Target, a DUF4926 domain-containing protein from Xanthomonadaceae: MSAIRELDVVRVISLEGMRCGLEERYARAPRIGDIAAVVMLLRAPKHADGYLCECVAEDGATCWLATFPRGSIEAVVATP

Starting binder, a nanobody: QVQLVESGGGLVRTGGSLRLSCAASGSSSKLYMFKWYRQAPGLQREWIATILTADRISYASSVEGRFTGSRENEETVYLYLNNLEPEDTAVYYCEVTDLWTMEGYWGQGTQVTVSS

The predicted pose of the binder on its target:
């Protein structure tokens, strides 16, 4: 519903249109339900908006880095 | 298809400096993330720096404070290597990721040799 911006925290709700880097050091691919931060909005002429997201494990290691279309992520609502 | 041109390596004495460069071309989006790696003989490839934008650059702890990344424009980045020591001797690689496709491309590498 609302716009997603850089530094927002998002939840992965679909893997459709997801593109994941081939970094050998990442622990795994994205899964539905993962929590990630939006590190960059991807905008280019004649391209739909994209979202570069990073999932970080509790120990600070990157789980994955991947690009999602708008419909595959949702903003995480802050608790009161 | 993305193409890379790397340059700037060479032989330098301890305490010296070099500037490495990496230029990418071929993406229709021109949305590139650049990374620098190095590999010394007999060792695993080591991540050194990630250059996402001109203002968003991160470094491995082993080089922080001595190496500086910069981004000239969407297609060109530099790595300034300062206060070089013999243990910095390695082949330095540029990797670029087309952020639209998440496909990665590697340069051929450039040799940096630091003599005592």
């Amino acid at each position: 519903m609302s716009a997603i911006r850089e530094l927002d925290v998002v939840r992965v709700i679909s893997l459709e249109g997801m593109r994941c880097g081939l970094e050998e050091r990442y622990a795994r691919a994205p899964r539905i339900g993962d929590i990630a931060a939006v590190v960059m909005l991807l905008r280019a002429p004649k391209h739909a908006d994209g979202y570069l997201c990073e999932c970080v494990a509790e120990d600070g290691a990157t789980c994955w880095l991947a690009t999602f279309p708008r419909g595959s992520i949702e903003a995480v609502v802050a608790t009161p | 298809q993305v193409q890379l041109v790397e340059s700037g390596g060479g032989l330098v004495r301890t305490g010296g400096s070099l500037r490495l460069s990496c230029a990418a071309s071929g993406s229709s989006s021109k949305l590139y993330m650049f990374k620098w790696y190095r590999q010394a003989p007999g060792l695993q490839r080591e991540w050194i720096a990630t250059i996402l934008t001109a203002d968003r650059i991160s470094y491995a702890s082993s080089v922080e404070g001595r190496f500086t990344g910069s981004r000239e424009n969407e297609e060109t980045v530099y790595l300034y290597l300062n206060n070089l020591e013999p243990e910095d001797t390695a082949v330095y690689y540029c990797e670029v990721t087309d952020l639209w496709t998440m496909e990665g491309y590697w340069g051929q590498g450039t040799q940096v040799t630091v003599s005592s």

The site centers on target strands bearing the nonpolar V39, M40, L42, L52 and L65, along with T67. Neighboring loops contribute E6, R19, C20, G21, H47 and A48. The nanobody meets this surface with all three binding loops, CDR1, CDR2 and CDR3.

Residues are numbered sequentially along each chain, not by an antibody scheme. Every structure and binding outcome here comes from computation, not experiment. All edits are to the binder, and each mutant is built from and compared with the current lead, initially the starting nanobody.

## Mutant 1

What do L31T, L99S and T101S do? L31 in CDR1 rests on target L42, and L99 in CDR3 on target L42 and L52. T101, also in CDR3, grazes target R19.

Result: The mutant is predicted to bind more weakly and has no reliable pose. Two small polar side chains probably cover target L42 less well than the leucines.

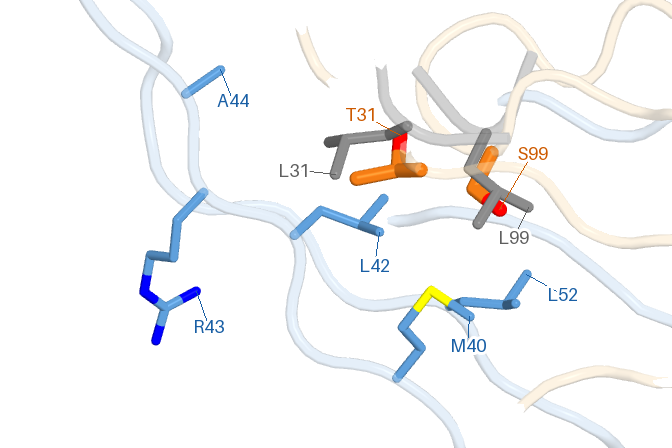
L99S and L31T near target M40, L42 and L52, with old side chains gray, new ones orange and target residues blue. Dashes in these pictures mark polar contacts in a single prediction; the discussion ignores those that don't recur across predictions.

## Mutant 2

How do S29I, L52D and R56Y fare? S29 in CDR1 touches target H47. In CDR2, binder L52 lies against target M40, while R56 forms a salt bridge with target E6 and a hydrogen bond to the target's V39 backbone.

Result: Predicted affinity decreases sharply, and the placement is uncertain. Likely costs are a lost charge pair and an acid beside nonpolar methionine.

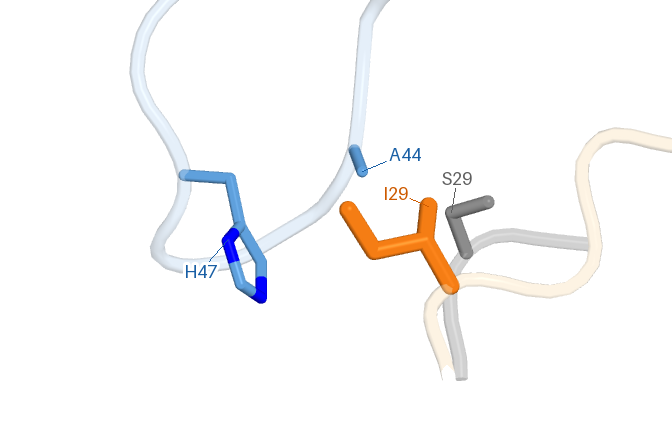
S29I beside target A44 and H47.

## Mutant 3

What about S28T, L31T and L99E? S28 in CDR1 brushes target H47, and both leucines contact target L42.

Result: This is a much poorer predicted binder, with no dependable pose. Burying glutamate among leucines would strip water from a charge without supplying a partner, a plausible penalty.

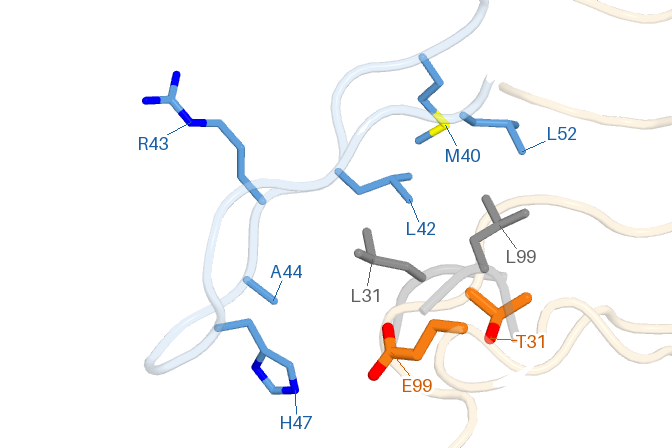
L99E and L31T, overlaid on the earlier pose, near target M40, L42 and L52.

## Mutant 4

What follows from S29Y, K35W and T101Q? S29 meets target H47, while K35 in CDR1 and T101 only skim target Y26 and R19, respectively.

Result: Predicted affinity decreases. All three side chains grow and may crowd the interface, but no trustworthy pose shows whether they do.

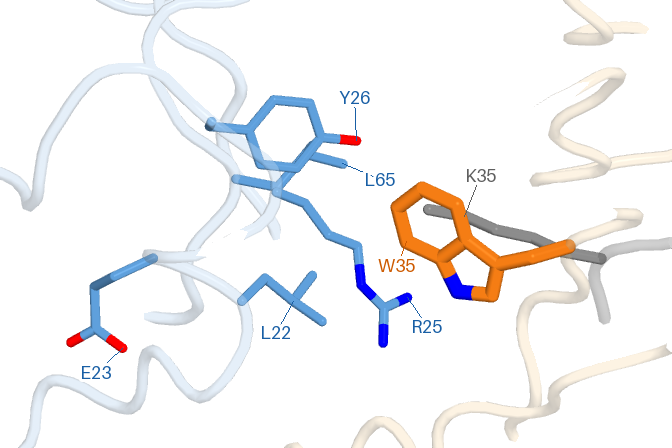
K35W near target E23, R25 and Y26.

## Mutant 5

How does the binder respond to R56G, L99I and W100F? R56 pairs with target E6, and L99 covers target L42 and L52. W100 in CDR3 lies against target L42, H47 and A48 and makes a backbone hydrogen bond with target R19.

Result: It is predicted to bind far more weakly, with its position unresolved. Glycine cannot form the salt bridge, and isoleucine branches closer to the backbone than leucine. Either could contribute.

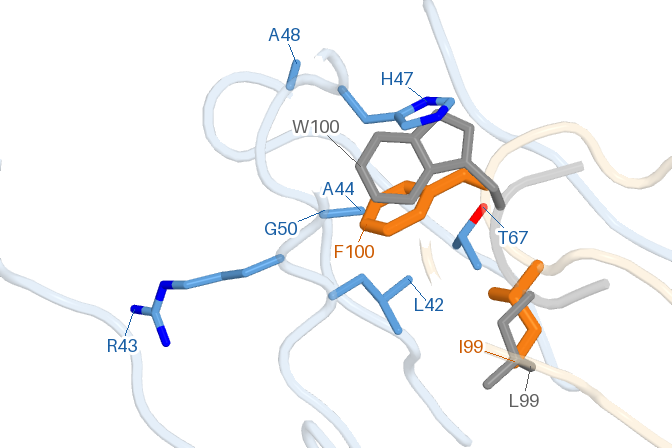
W100F and L99I near target L42, H47 and T67.

## Mutant 6

What happens with L31V, L99N and M102I? The two leucines share target L42, and M102 in CDR3 stretches across target R19, C20, G21, L52, L65 and T67.

Result: A large decrease in predicted affinity comes with an unreliable pose. Polar asparagine may suit the leucine patch poorly, and isoleucine lacks methionine's flexible reach.

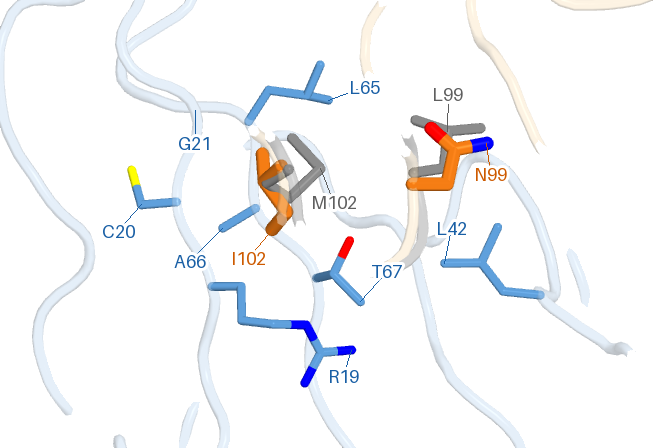
M102I and L99N, superimposed on the earlier pose, near target C20, L42, L65 and T67.

## Mutant 7

Where do M33L, R56Q and T101K lead? M33 in CDR1 touches target L65, R56 bridges to target E6, and T101 sits at the edge of target R19.

Result: The mutant is a far poorer predicted binder and cannot be placed confidently. It removes a positive charge beside a glutamate and adds one near an arginine, both plausibly unfavorable.

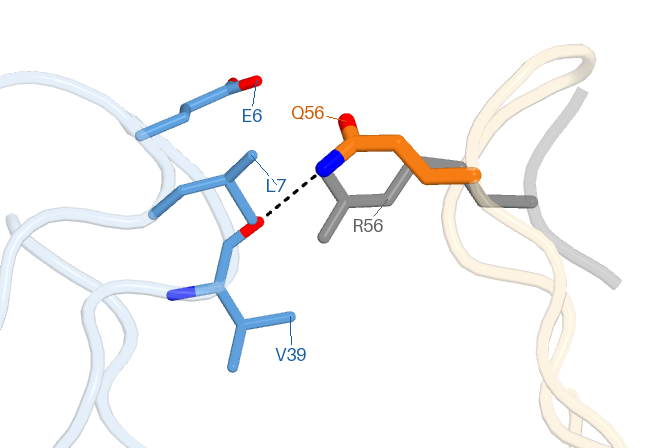
R56Q near target E6, L7 and V39.

## Mutant 8

What is the effect of S29N, L31I and R56K? The original residues contact target H47, target L42, and target E6 and V39, respectively.

Result: Predicted binding is weaker, although each edit keeps its residue's general chemistry. With no firm pose, the cause is unclear; the changed branching at position 31 is one possibility.

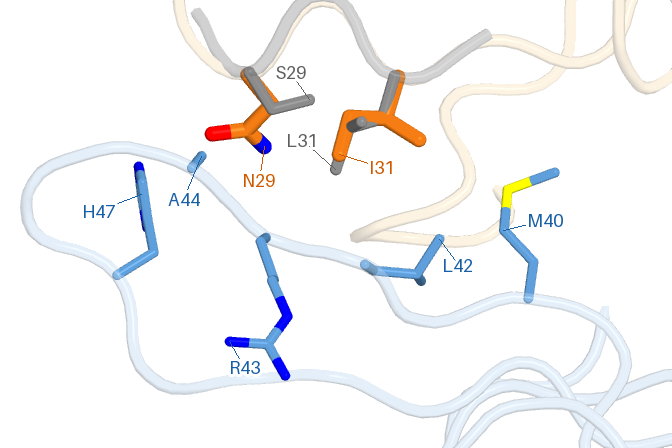
L31I and S29N near target L42, A44 and H47.

## Mutant 9

How do S29Q, R56G and M102I work together? S29 touches target H47, R56 holds target E6, and M102 spans the surface from target R19 to T67.

Result: Predicted affinity decreases greatly, and no convincing pose emerges. R56G and M102I have each appeared in another much weaker predicted binder, but never alone, so blame cannot be divided.

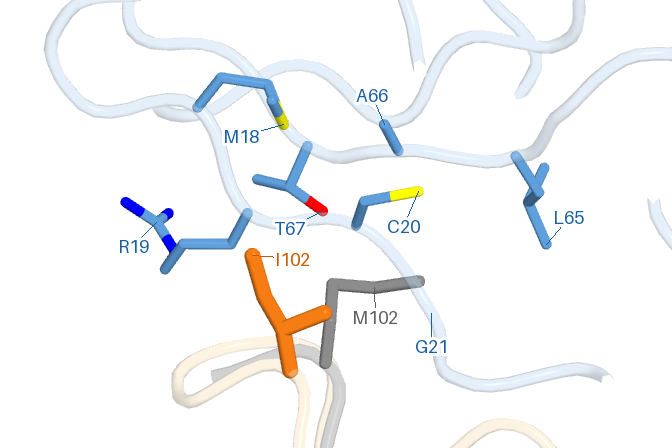
M102I, laid onto the earlier pose, near target R19, C20, L65 and T67.

## Mutant 10

What comes of R56K, W100F and T101S? R56 engages target E6 and V39. W100 contacts target R19, L42, H47 and A48, and T101 grazes target R19.

Result: This mutant is predicted to bind much more tightly and becomes the current lead, carrying all three edits forward. F100 nestles against target L42, R43, A44 and H47, without the R19 hydrogen bond. K56 keeps the bond to the target's V39 backbone but shows no E6 salt bridge here, and S101 still only grazes target R19.

Elsewhere, binder K35 gains a salt bridge with E24 on a target helix, and binder M33 also touches that glutamate. Binder L52 reaches target L52, while M102 loses target G21. The smaller ring may let the nanobody settle differently. Yet each edit has already appeared in a poorer predicted binder, so the gain seems to depend on the combination.

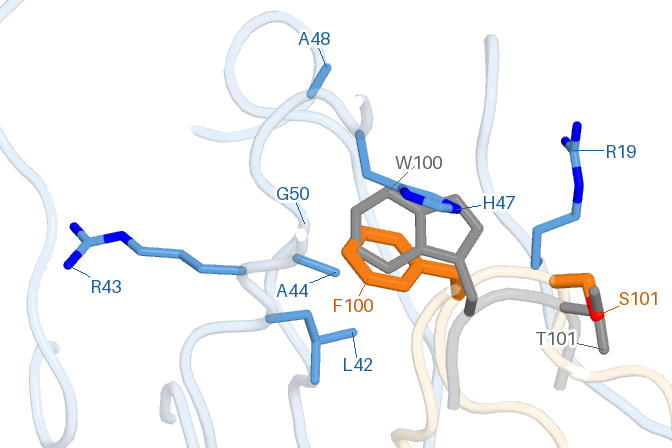
W100F and T101S near target R19, L42, R43, A44 and H47.

## Mutant 11

What changes with S28D, L31I and T53S? S28 brushes target H47, L31 rests on target L42, and T53 in CDR2 skims target M40.

Result: Predicted affinity decreases. D28 and S53 remain marginal contacts. I31 touches target L42 and R43, while binder L99 loses a contact with target M40. Isoleucine's shape may disturb the neighboring packing, though the contacts do not settle this.

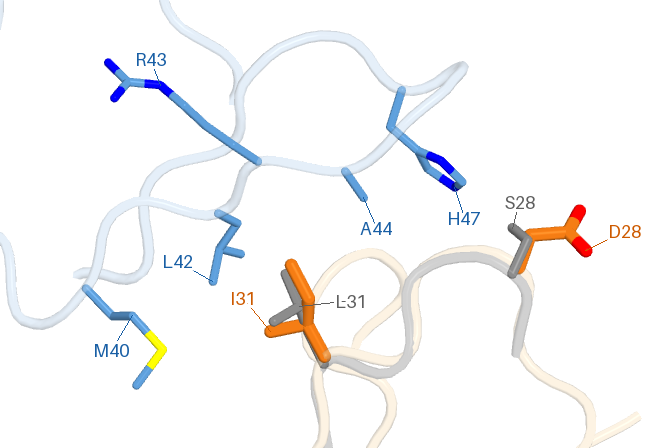
L31I and S28D near target L42, R43 and H47.

## Mutant 12

And S28D and T53S with D98E? S28 and T53 lightly touch target H47 and M40, respectively, while D98 in CDR3 has no lasting target contact.

Result: This is a better predicted binder, and it becomes the current lead with all three edits. D28 now forms a hydrogen bond with target H47, a plausible benefit of offering histidine a carboxylate. S53 stays peripheral, and E98 makes no steady contact.

L99 loses target M40 here too, so that loss alone does not explain mutant 11. Keeping L31, adding E98, or both could account for the difference.

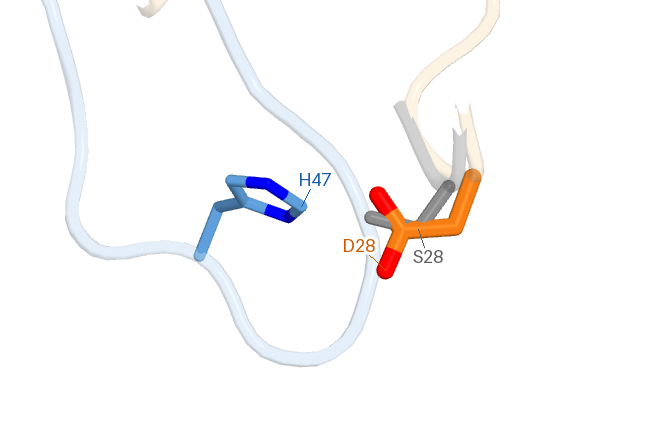
S28D beside target H47.

## Mutant 13

What do S29L, L52D and F100V bring? S29 now skims target A44 and H47. Binder L52 covers target M40 and L52, and F100 lies along target L42, R43, A44 and H47.

Result: Predicted binding is far weaker, and the pose is uncertain. Valine probably cannot fill the ring's space, and aspartate again faces a nonpolar surface.

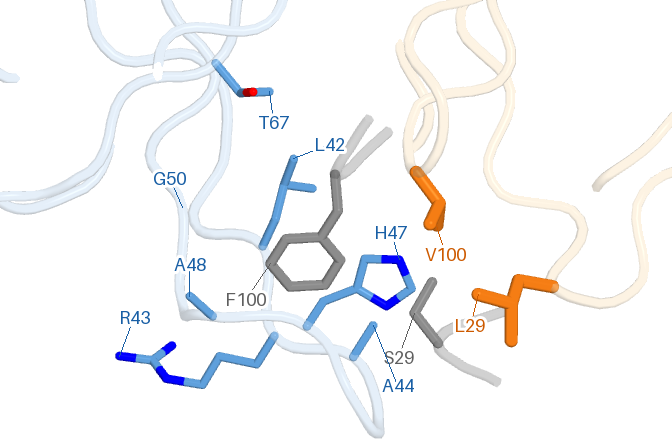
F100V and S29L near target L42, A44 and H47.

## Mutant 14

How about D28R, S29K and L99I? D28 bonds to target H47, with S29 close by, and L99 sits on target L42 and L52.

Result: Predicted affinity decreases steeply, with no credible placement. Arginine removes the acceptor offered to target H47, and L99I may distort the central packing.

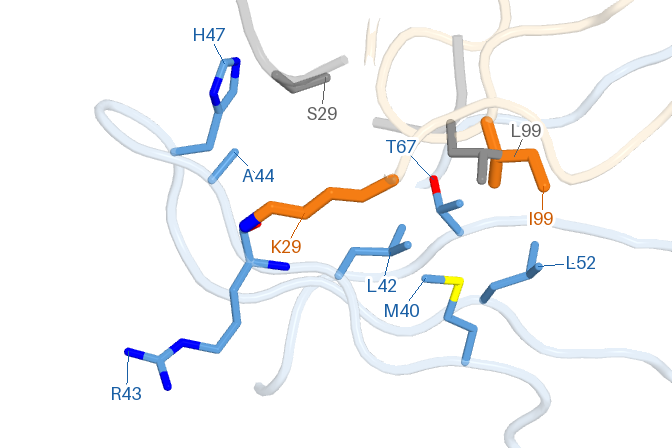
L99I and S29K near target L42, H47 and L52.

## Mutant 15

What happens with L52A, K56T and L99K? The binder's two leucines together cover target M40, L42 and L52. In the current lead, K56 both pairs with target E6 and bonds to the target's V39 backbone.

Result: The mutant is a much poorer predicted binder, lacking a reliable pose. It likely sacrifices nonpolar coverage and a salt bridge while pushing a charge into the leucine patch.

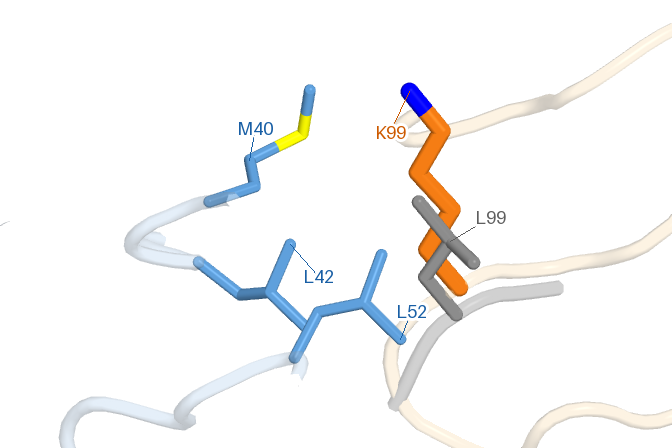
L99K near target M40, L42 and L52.

## Mutant 16

What is the outcome of L31Y, L52I and L99F? Binder L31 touches target L42, binder L52 touches target M40 and L52, and L99 touches target L42 and L52.

Result: It is predicted to bind far more weakly, despite new contacts. Both rings reach target M40, Y31 bonds to the target's R43 backbone, and K56 gains a salt bridge with target E54.

However, I52 only grazes target M40 and L65. Binder D28 and K35 lose hydrogen bonds to target H47 and Y26, respectively, and M33 leaves target E24. The bulkier rings may shift the nanobody away from these partners.

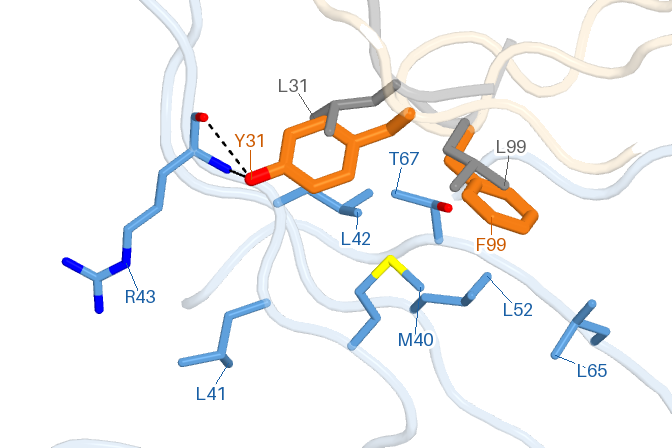
L99F and L31Y near target M40, L42, R43 and L52.

## Mutant 17

What do D28P, L52I and F100Y do? D28 bonds to target H47, binder L52 rests on target M40 and L52, and F100 fits between target L42 and H47.

Result: Predicted affinity decreases markedly, and the pose is unresolved. Proline cannot make aspartate's side-chain hydrogen bond, isoleucine may pack less well, and tyrosine's hydroxyl may lack room.

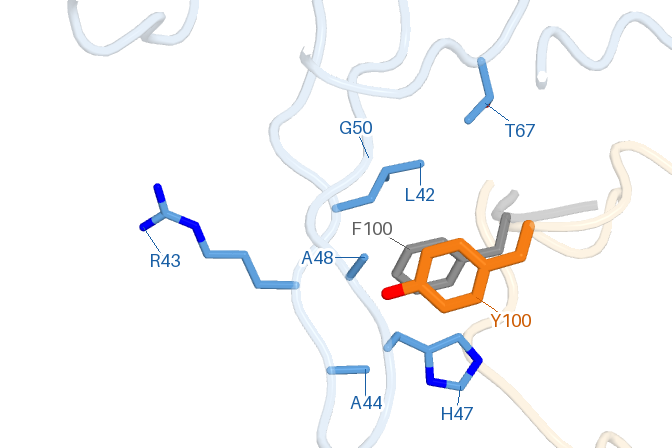
F100Y, overlaid on the earlier pose, near target L42, A44 and H47.

## What this target wants

The best predicted binder is mutant 12, far ahead of the start and confidently modelled, with S28D, T53S, R56K, D98E, W100F and T101S.

Its sequence: QVQLVESGGGLVRTGGSLRLSCAASGSDSKLYMFKWYRQAPGLQREWIATILSADKISYASSVEGRFTGSRENEETVYLYLNNLEPEDTAVYYCEVTELFSMEGYWGQGTQVTVSS

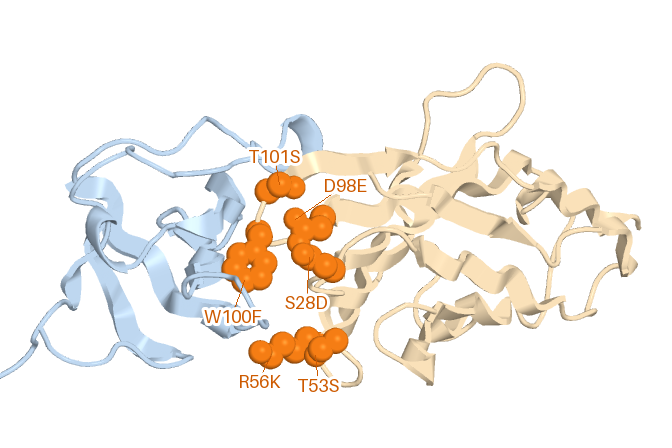
The final complex, with the target pale blue, the binder pale orange and side chains that differ from the start as orange spheres.

The predictions favor a closely fitted nonpolar center. Binder leucines 31, 52 and 99 cover target M40, L42 and L52, and L99 also makes a backbone hydrogen bond with target T67. Phenylalanine suits binder position 100, between target L42 and H47. Flexible methionines serve at 33, against target E24 and L65, and at 102, reaching from target R19 to T67.

Around that center, they favor matched polar partners: binder D28 with target H47, K56 with target E6 and the V39 backbone, and K35 with target E24 and Y26. The binder's framework adds R45 and W106 against target E23. Binder E95 lies near the like-charged target E24, a possible liability that remains untested.

Because edits always come in groups, these preferences are inferences. The predictions argue against polar or charged residues in place of the central leucines, and against removing the positive charge at 56. Even swapping those leucines for isoleucine or aromatic rings accompanies weaker predicted binding, so shape appears to matter alongside nonpolar character.